User: What surface of the target, a bacterial DUF488 family protein, does this antibody Fv cover?

Target: MRIKRAYDPASPSDGYRILIDRLWPRGITKENLQADNWLKEVAPSTGLRKEFHSEKIDWQSFRKKYEAELQGPSAAAFEELKKLVKQHATVTLLFASKSEEQNHALILQKLLKG

Starting Fv: VH: QVQLQESGPGLVKPSETLSLTCTVSGFFDGIDYWHWVRQAPGKGLEWLGVISYDGDTDYNTPFTSRLTISVDTSKNQFSLKLSSVTAADTAVYYCAREKEGGYGHWGQGTLVTVSS VL: EIVLTQSPDFQSVTPKEKVTITCRASQSVINLLHWYQQKPDQSPKLLIKHVSERNSGIPSRFSGSGSGTDFTLTINSLEAEDAATYYCQQLGPSPDTFGQGTKLEIK

Backbone model:
């Protein structure tokens, strides 16, 4: 399973493309994004994202809270993501964030390896 | 065709709160972003902030302590509150719609004057 | 924050001339660069989106080009109605920013 910024060009090698952000990546057209699915309910909650971006919590706390959301309010969306990953030979998770280290796509990728 | 119209008081006293509403014909979910932009007399365009259909906001740095943008999707409206205004906040205020890039639709603008 | 610097600030132009307005970004900008026209006492009007794509209803005499930090709006045969102020805009990283504007007058 792969991750890729939504702003990077789509490739046939991406396989099944899933947008995992709560909000549409700004400025990109549907034609250029070429997402096969938009699973916005698997994204961190608006409140959690705001806590992290306002620096009320650090990345480690964000990760723990996000993992808890995936076991609670976002559990149904996380199960749907697992199902899609199992159904397709290649899945690419799409995200808008520029951060290579503090990115919820990496959390999902790590959880899905287990 | 999408149309936007700003409404609200044209005169606000210093230290009070500037409050504007943008009414939108044809509100689209998921993709659209809704902006406030202002232009002081004889000056350029200044971005104030944005709100998504889902209510998520981002504000230009000088305004983070004074600006609140909100949306009411049941009324096809989004609004701006700017607290503690001074004469420097005198400007034409525009609302604008972003869809898949660019602000393609703008309101006609409303002049707000901050004066005693 | 990405600062956009336009050139020139002002230009007096003759009808049918070719006009070029430049926009230089303080950091590299991908295709999220747009151009607006604003006539006196009017709202801005989107001309060019994504560097080079004309918005619906925009005459073919308007074109955009560029990449990285350097972008250009071209008016290939100026008409009297093109007298306006032109702004470039980026919306990649927050905050969204506009250039300072380029005013064109007809002479």

Expert: It covers mainly the target's loop from Arg22 to Thr29, along with nearby Tyr7 and a helix bearing Arg49. Numbering is sequential along each chain. Structures and binding outcomes alike are a model's predictions, with no experiment behind them. Each trial alters the parent sequence, meaning the best design so far.

User: What do heavy-chain Asp56Arg and Gly101Glu do?

Expert: The model finds binding far less likely. Asp56 rests on target Leu23 and pairs with Arg49, which arginine would plausibly repel. Gly101 only grazes target Gly27, but its replacement may matter too.

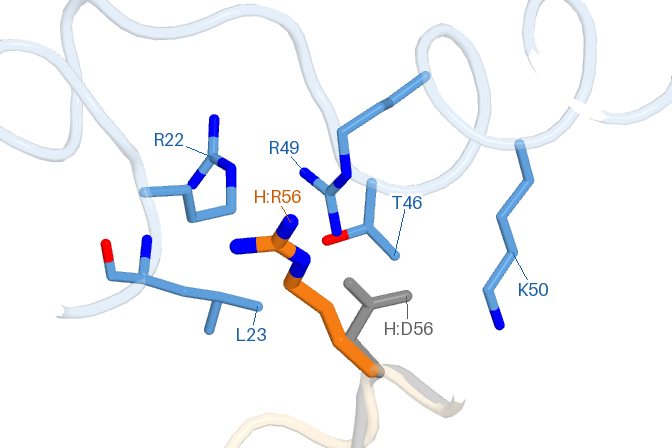
Heavy-chain Asp56Arg overlaid on the parent pose near target Leu23 and Arg49, with the old side chain gray, the new orange and target residues blue. Throughout, dashed lines are the polar contacts of just the one model drawn; the text counts only contacts that most of the models share.

User: And heavy-chain Tyr33Arg with Gly101Pro?

Expert: This pair is predicted to be less likely to bind. Tyr33 hydrogen-bonds to the target's Trp24 backbone and lies against Arg26. Arginine may fit poorly there, and proline may distort its loop, but the variant has no reliable pose to inspect.

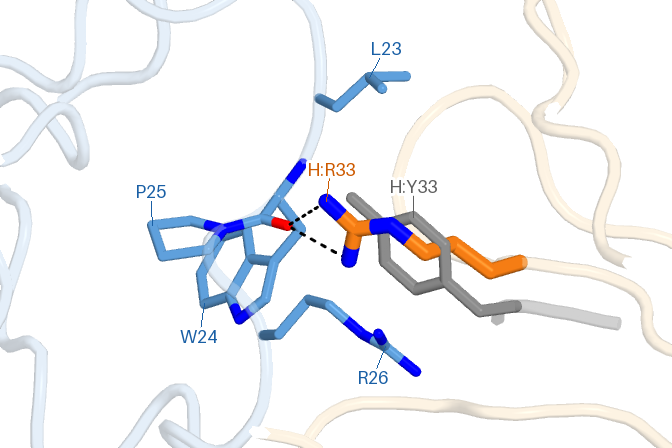
Heavy-chain Tyr33Arg beside target Trp24 and Arg26.

User: What about light-chain His50Asn alone?

Expert: Binding becomes less likely, by the model. His50 hydrogen-bonds to the target's Gly27 backbone. The shorter asparagine may not reach, though its placement is uncertain.

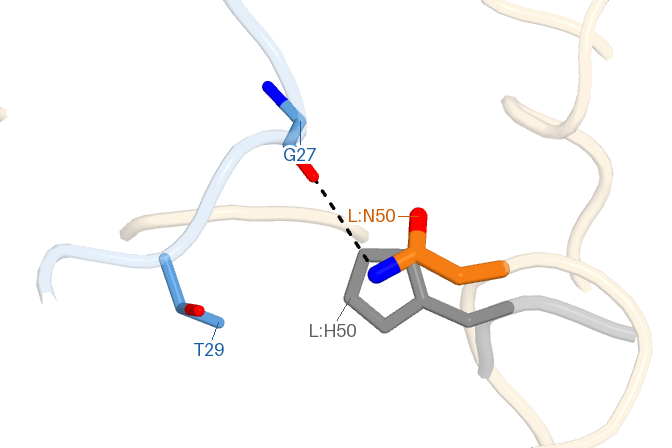
Light-chain His50Asn near target Gly27 and Thr29.

User: Suppose heavy-chain Tyr33Met comes with light-chain His50Tyr?

Expert: The prediction is far less likely binding. Both original residues hydrogen-bond to the target loop's backbone. Methionine lacks tyrosine's hydroxyl, and tyrosine is bulkier than histidine, so both bonds may suffer.

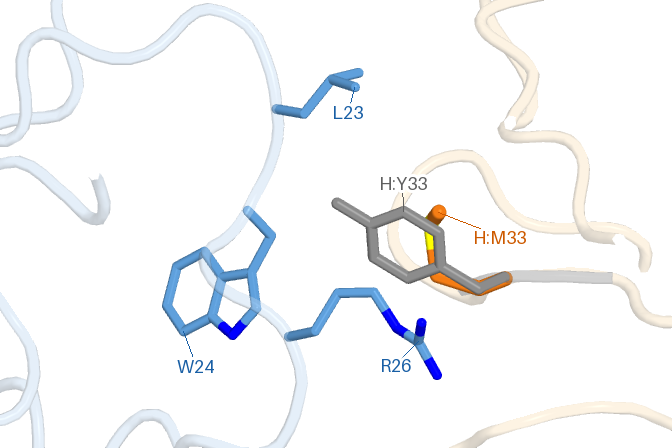
Heavy-chain Tyr33Met overlaid on the parent pose by target Trp24 and Arg26.

User: How do heavy-chain Gly30Tyr and Glu100Thr fare?

Expert: They leave the Fv far less likely to bind in the model. Gly30 brushes target Trp24 and Trp38, while Glu100 leans on Thr29. Crowding by the ring or threonine's shorter reach could be responsible.

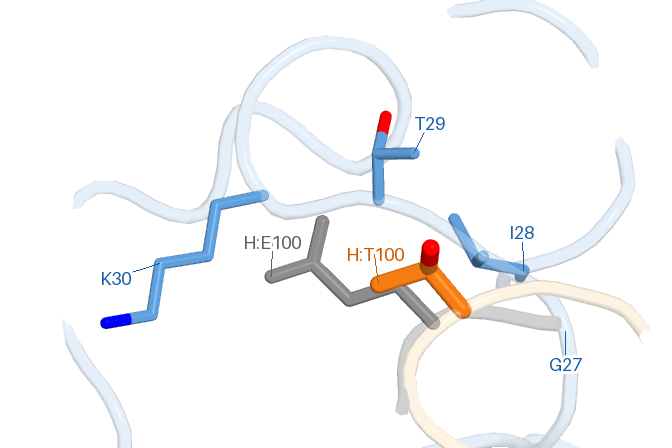
Heavy-chain Glu100Thr beside target Thr29 and Lys30.

User: What of heavy-chain His35Tyr and Gly101Tyr?

Expert: Modelled binding is far less likely. The originals only skim target Arg26 and Gly27, respectively, so lost contacts explain little. There may be no room for the larger rings.

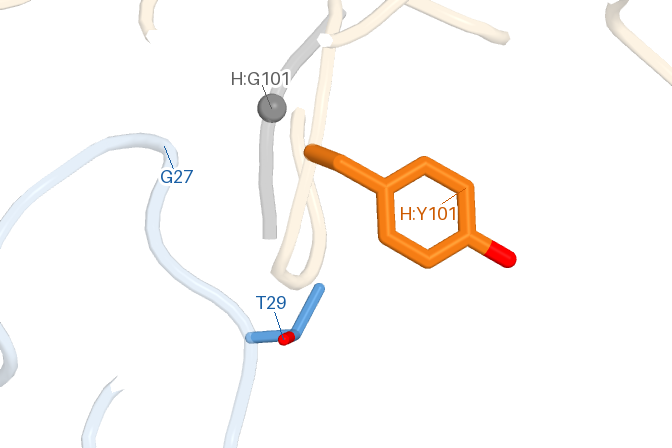
Heavy-chain Gly101Tyr near target Gly27 and Thr29.

User: And heavy-chain Tyr33Gly with light-chain Leu91Val?

Expert: The model rates this variant far less likely to bind. Glycine removes the side chain that meets target Trp24 and Arg26, whereas Leu91 hardly reaches Arg26 and Gly27. That suggests the missing tyrosine, though the trial cannot separate them.

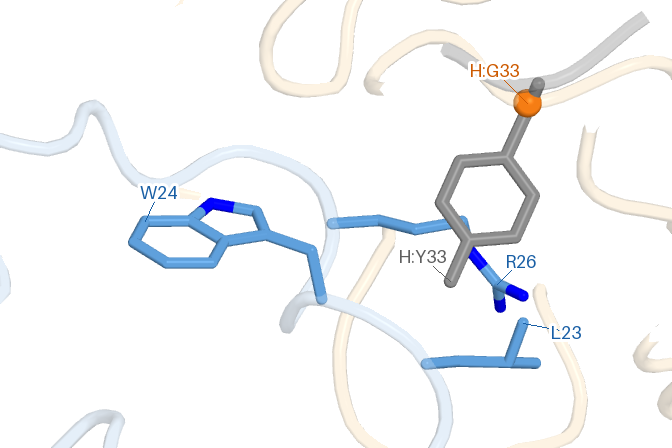
Heavy-chain Tyr33Gly next to target Trp24 and Arg26.

User: What happens with heavy-chain Asp56Leu and Glu98Arg?

Expert: Binding is computed to be far less likely. Asp56 forms a salt bridge with target Arg49, and Glu98 with Arg26. Neither replacement can do so, and the new arginine probably repels Arg26.

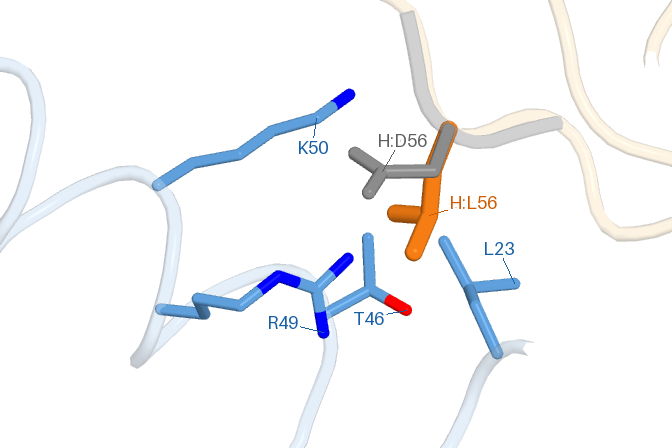
Heavy-chain Asp56Leu overlaid on the parent pose near target Leu23 and Arg49.

User: How about heavy-chain Asp56Glu with light-chain Leu91Val?

Expert: This design is more likely to bind, by the model, and becomes the parent sequence. Glu56 keeps the contact with target Leu23 and the bridge to Arg49, while Val91 just grazes Arg26. Such similar contacts do not explain the gain, and neither change can take sole credit.

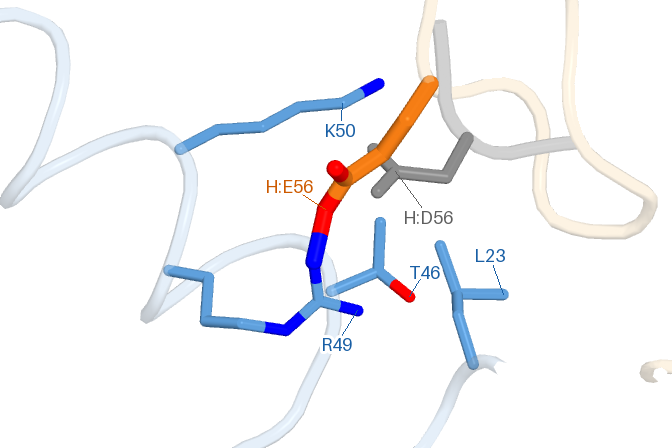
Heavy-chain Asp56Glu beside target Leu23 and Arg49.

User: From there, what do heavy-chain Gly101Asn and light-chain His50Lys do?

Expert: They make predicted binding far less likely. Both positions adjoin target Gly27. Flexible lysine may not reproduce histidine's hydrogen bond, and asparagine may crowd the space glycine leaves, but no dependable pose emerges.

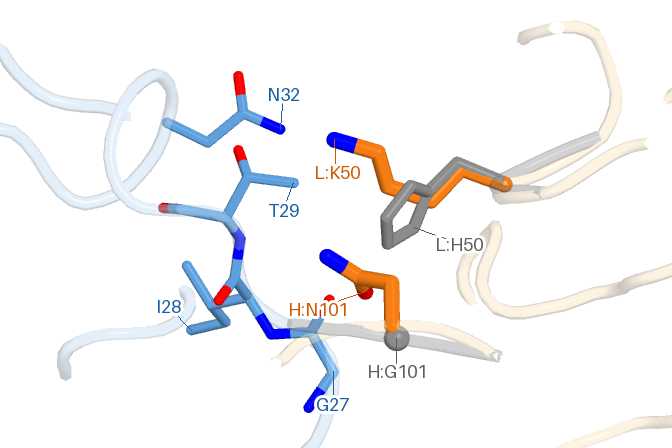
Light-chain His50Lys and heavy-chain Gly101Asn overlaid on the parent pose near target Gly27 and Thr29.

User: And heavy-chain Asp54Pro?

Expert: The model judges it less likely to bind. In the parent sequence, Asp54 hydrogen-bonds to target Thr46 and pairs with Arg49. Proline holds no lasting contact, and a new one between heavy-chain Glu56 and Thr46 apparently cannot compensate.

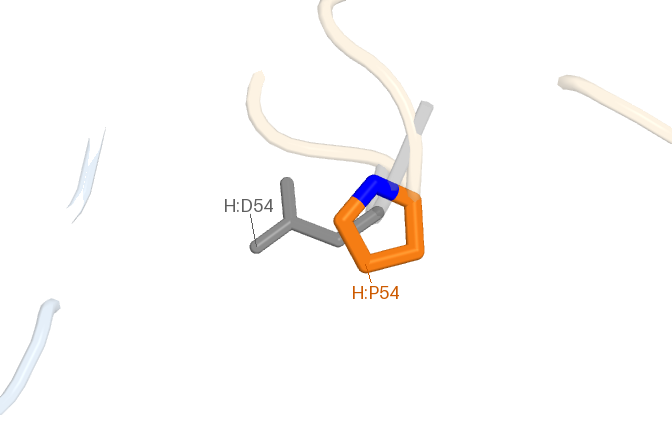
Heavy-chain Asp54Pro, with the old binder overlaid on the new pose and no target residue close enough to draw.

User: What comes of heavy-chain His35Asp with light-chain Asp96Glu?

Expert: Binding is far less likely, according to the prediction. Asp96 forms a salt bridge with target Arg26, which His35 lightly touches. Glutamate keeps the charge, so its length, or the swap of histidine for another acid, may upset the fit.

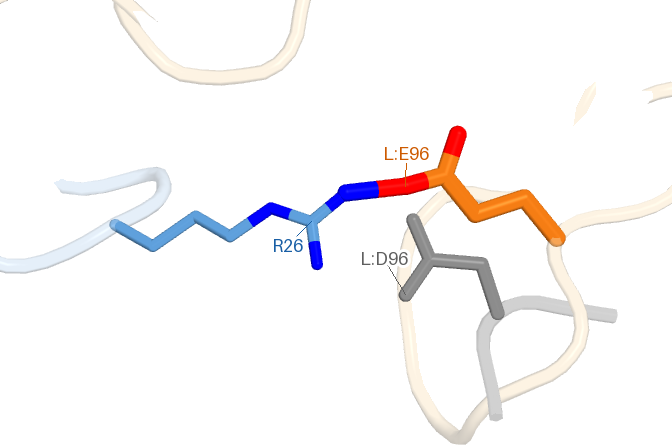
Light-chain Asp96Glu beside target Arg26.

User: What does heavy-chain Ile31Met do?

Expert: It makes binding more likely in the model and joins the parent sequence. Isoleucine rests on target Trp24, while methionine also reaches Lys30 and Trp38. Its longer, flexible side chain seems to suit this largely aromatic patch.

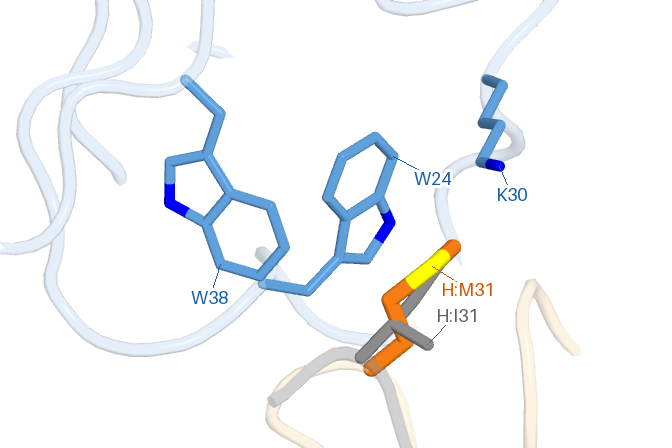
Heavy-chain Ile31Met among target Trp24, Lys30 and Trp38.

User: And heavy-chain Gly30Asn with light-chain Leu32Phe?

Expert: The pair is predicted more likely to bind, and both changes carry forward. Asn30 keeps glycine's backbone hydrogen bond with target Trp24, adds one to the Arg22 backbone and lies against Trp38. Phe32 retains target Gly27 and gains Tyr7. Meanwhile, heavy-chain Asp54 settles against Thr46, and Glu56 leaves Leu23. Either change could supply the benefit.

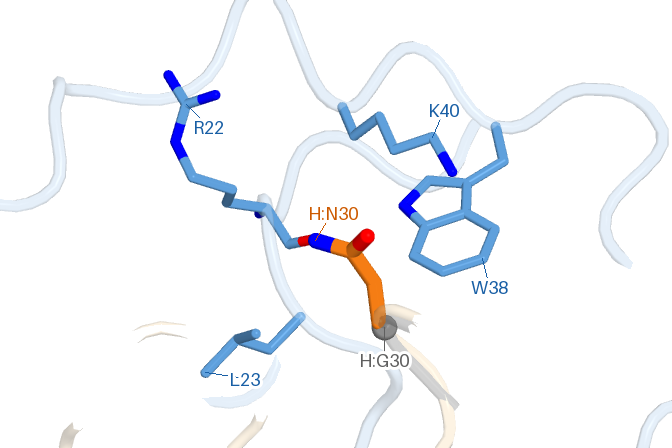
Heavy-chain Gly30Asn near target Arg22 and Trp38.

User: What about heavy-chain Asp54Glu and Gly55Leu?

Expert: By the model, this is less likely to bind than the parent sequence. Glu54 keeps target Leu23 and the Thr46 hydrogen bond and reaches Arg22, but loses the packing against Thr46 and the Arg49 salt bridge. Position 55 only skims target Lys50 either way, so the lost bridge is a plausible cause.

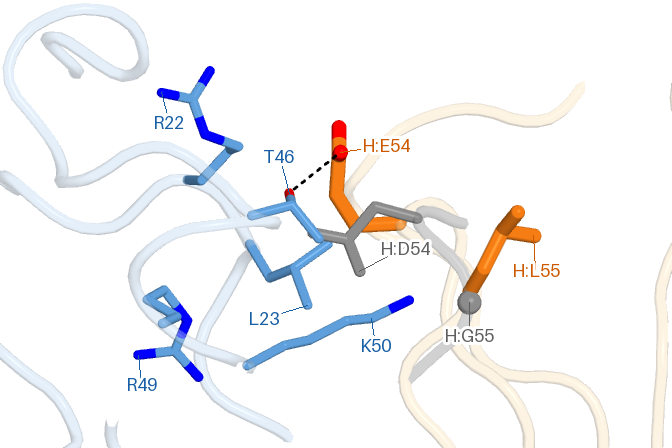
Heavy-chain Asp54Glu and Gly55Leu near target Thr46, Arg49 and Lys50.

User: Which design is best overall?

Expert: It combines heavy-chain Gly30Asn, Ile31Met and Asp56Glu with light-chain Leu32Phe and Leu91Val. The model is confident of its interface and finds it far more likely to bind than the start.

Final Fv: VH: QVQLQESGPGLVKPSETLSLTCTVSGFFDNMDYWHWVRQAPGKGLEWLGVISYDGETDYNTPFTSRLTISVDTSKNQFSLKLSSVTAADTAVYYCAREKEGGYGHWGQGTLVTVSS VL: EIVLTQSPDFQSVTPKEKVTITCRASQSVINFLHWYQQKPDQSPKLLIKHVSERNSGIPSRFSGSGSGTDFTLTINSLEAEDAATYYCQQVGPSPDTFGQGTKLEIK

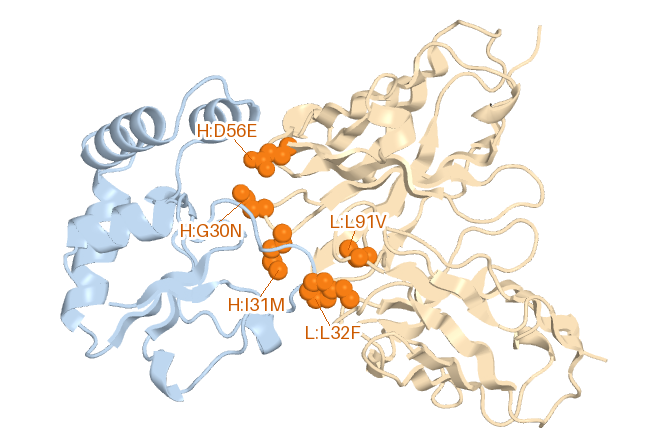
The final complex, with the target pale blue, the binder pale orange and side chains that differ from the start as orange spheres.

User: So what does this target want from a binder?

Expert: The predictions favor acids facing its arginines: heavy-chain Glu98 and light-chain Asp96 at Arg26, and heavy-chain Asp54 and Glu56 at Arg49. They favor hydrogen bonds to the target loop's backbone from heavy-chain Tyr33, light-chain His50 and perhaps heavy-chain Asn30. A flexible hydrophobic side chain at heavy-chain 31 suits target Trp24 and Trp38, and a ring at light-chain 32 may suit Tyr7.

They disfavor removing or reversing those charges and replacing Tyr33 or His50. Even lengthening Asp54 or Asp96 is suspect, as is replacing heavy-chain His35 or Gly101, although those changes appear only alongside others.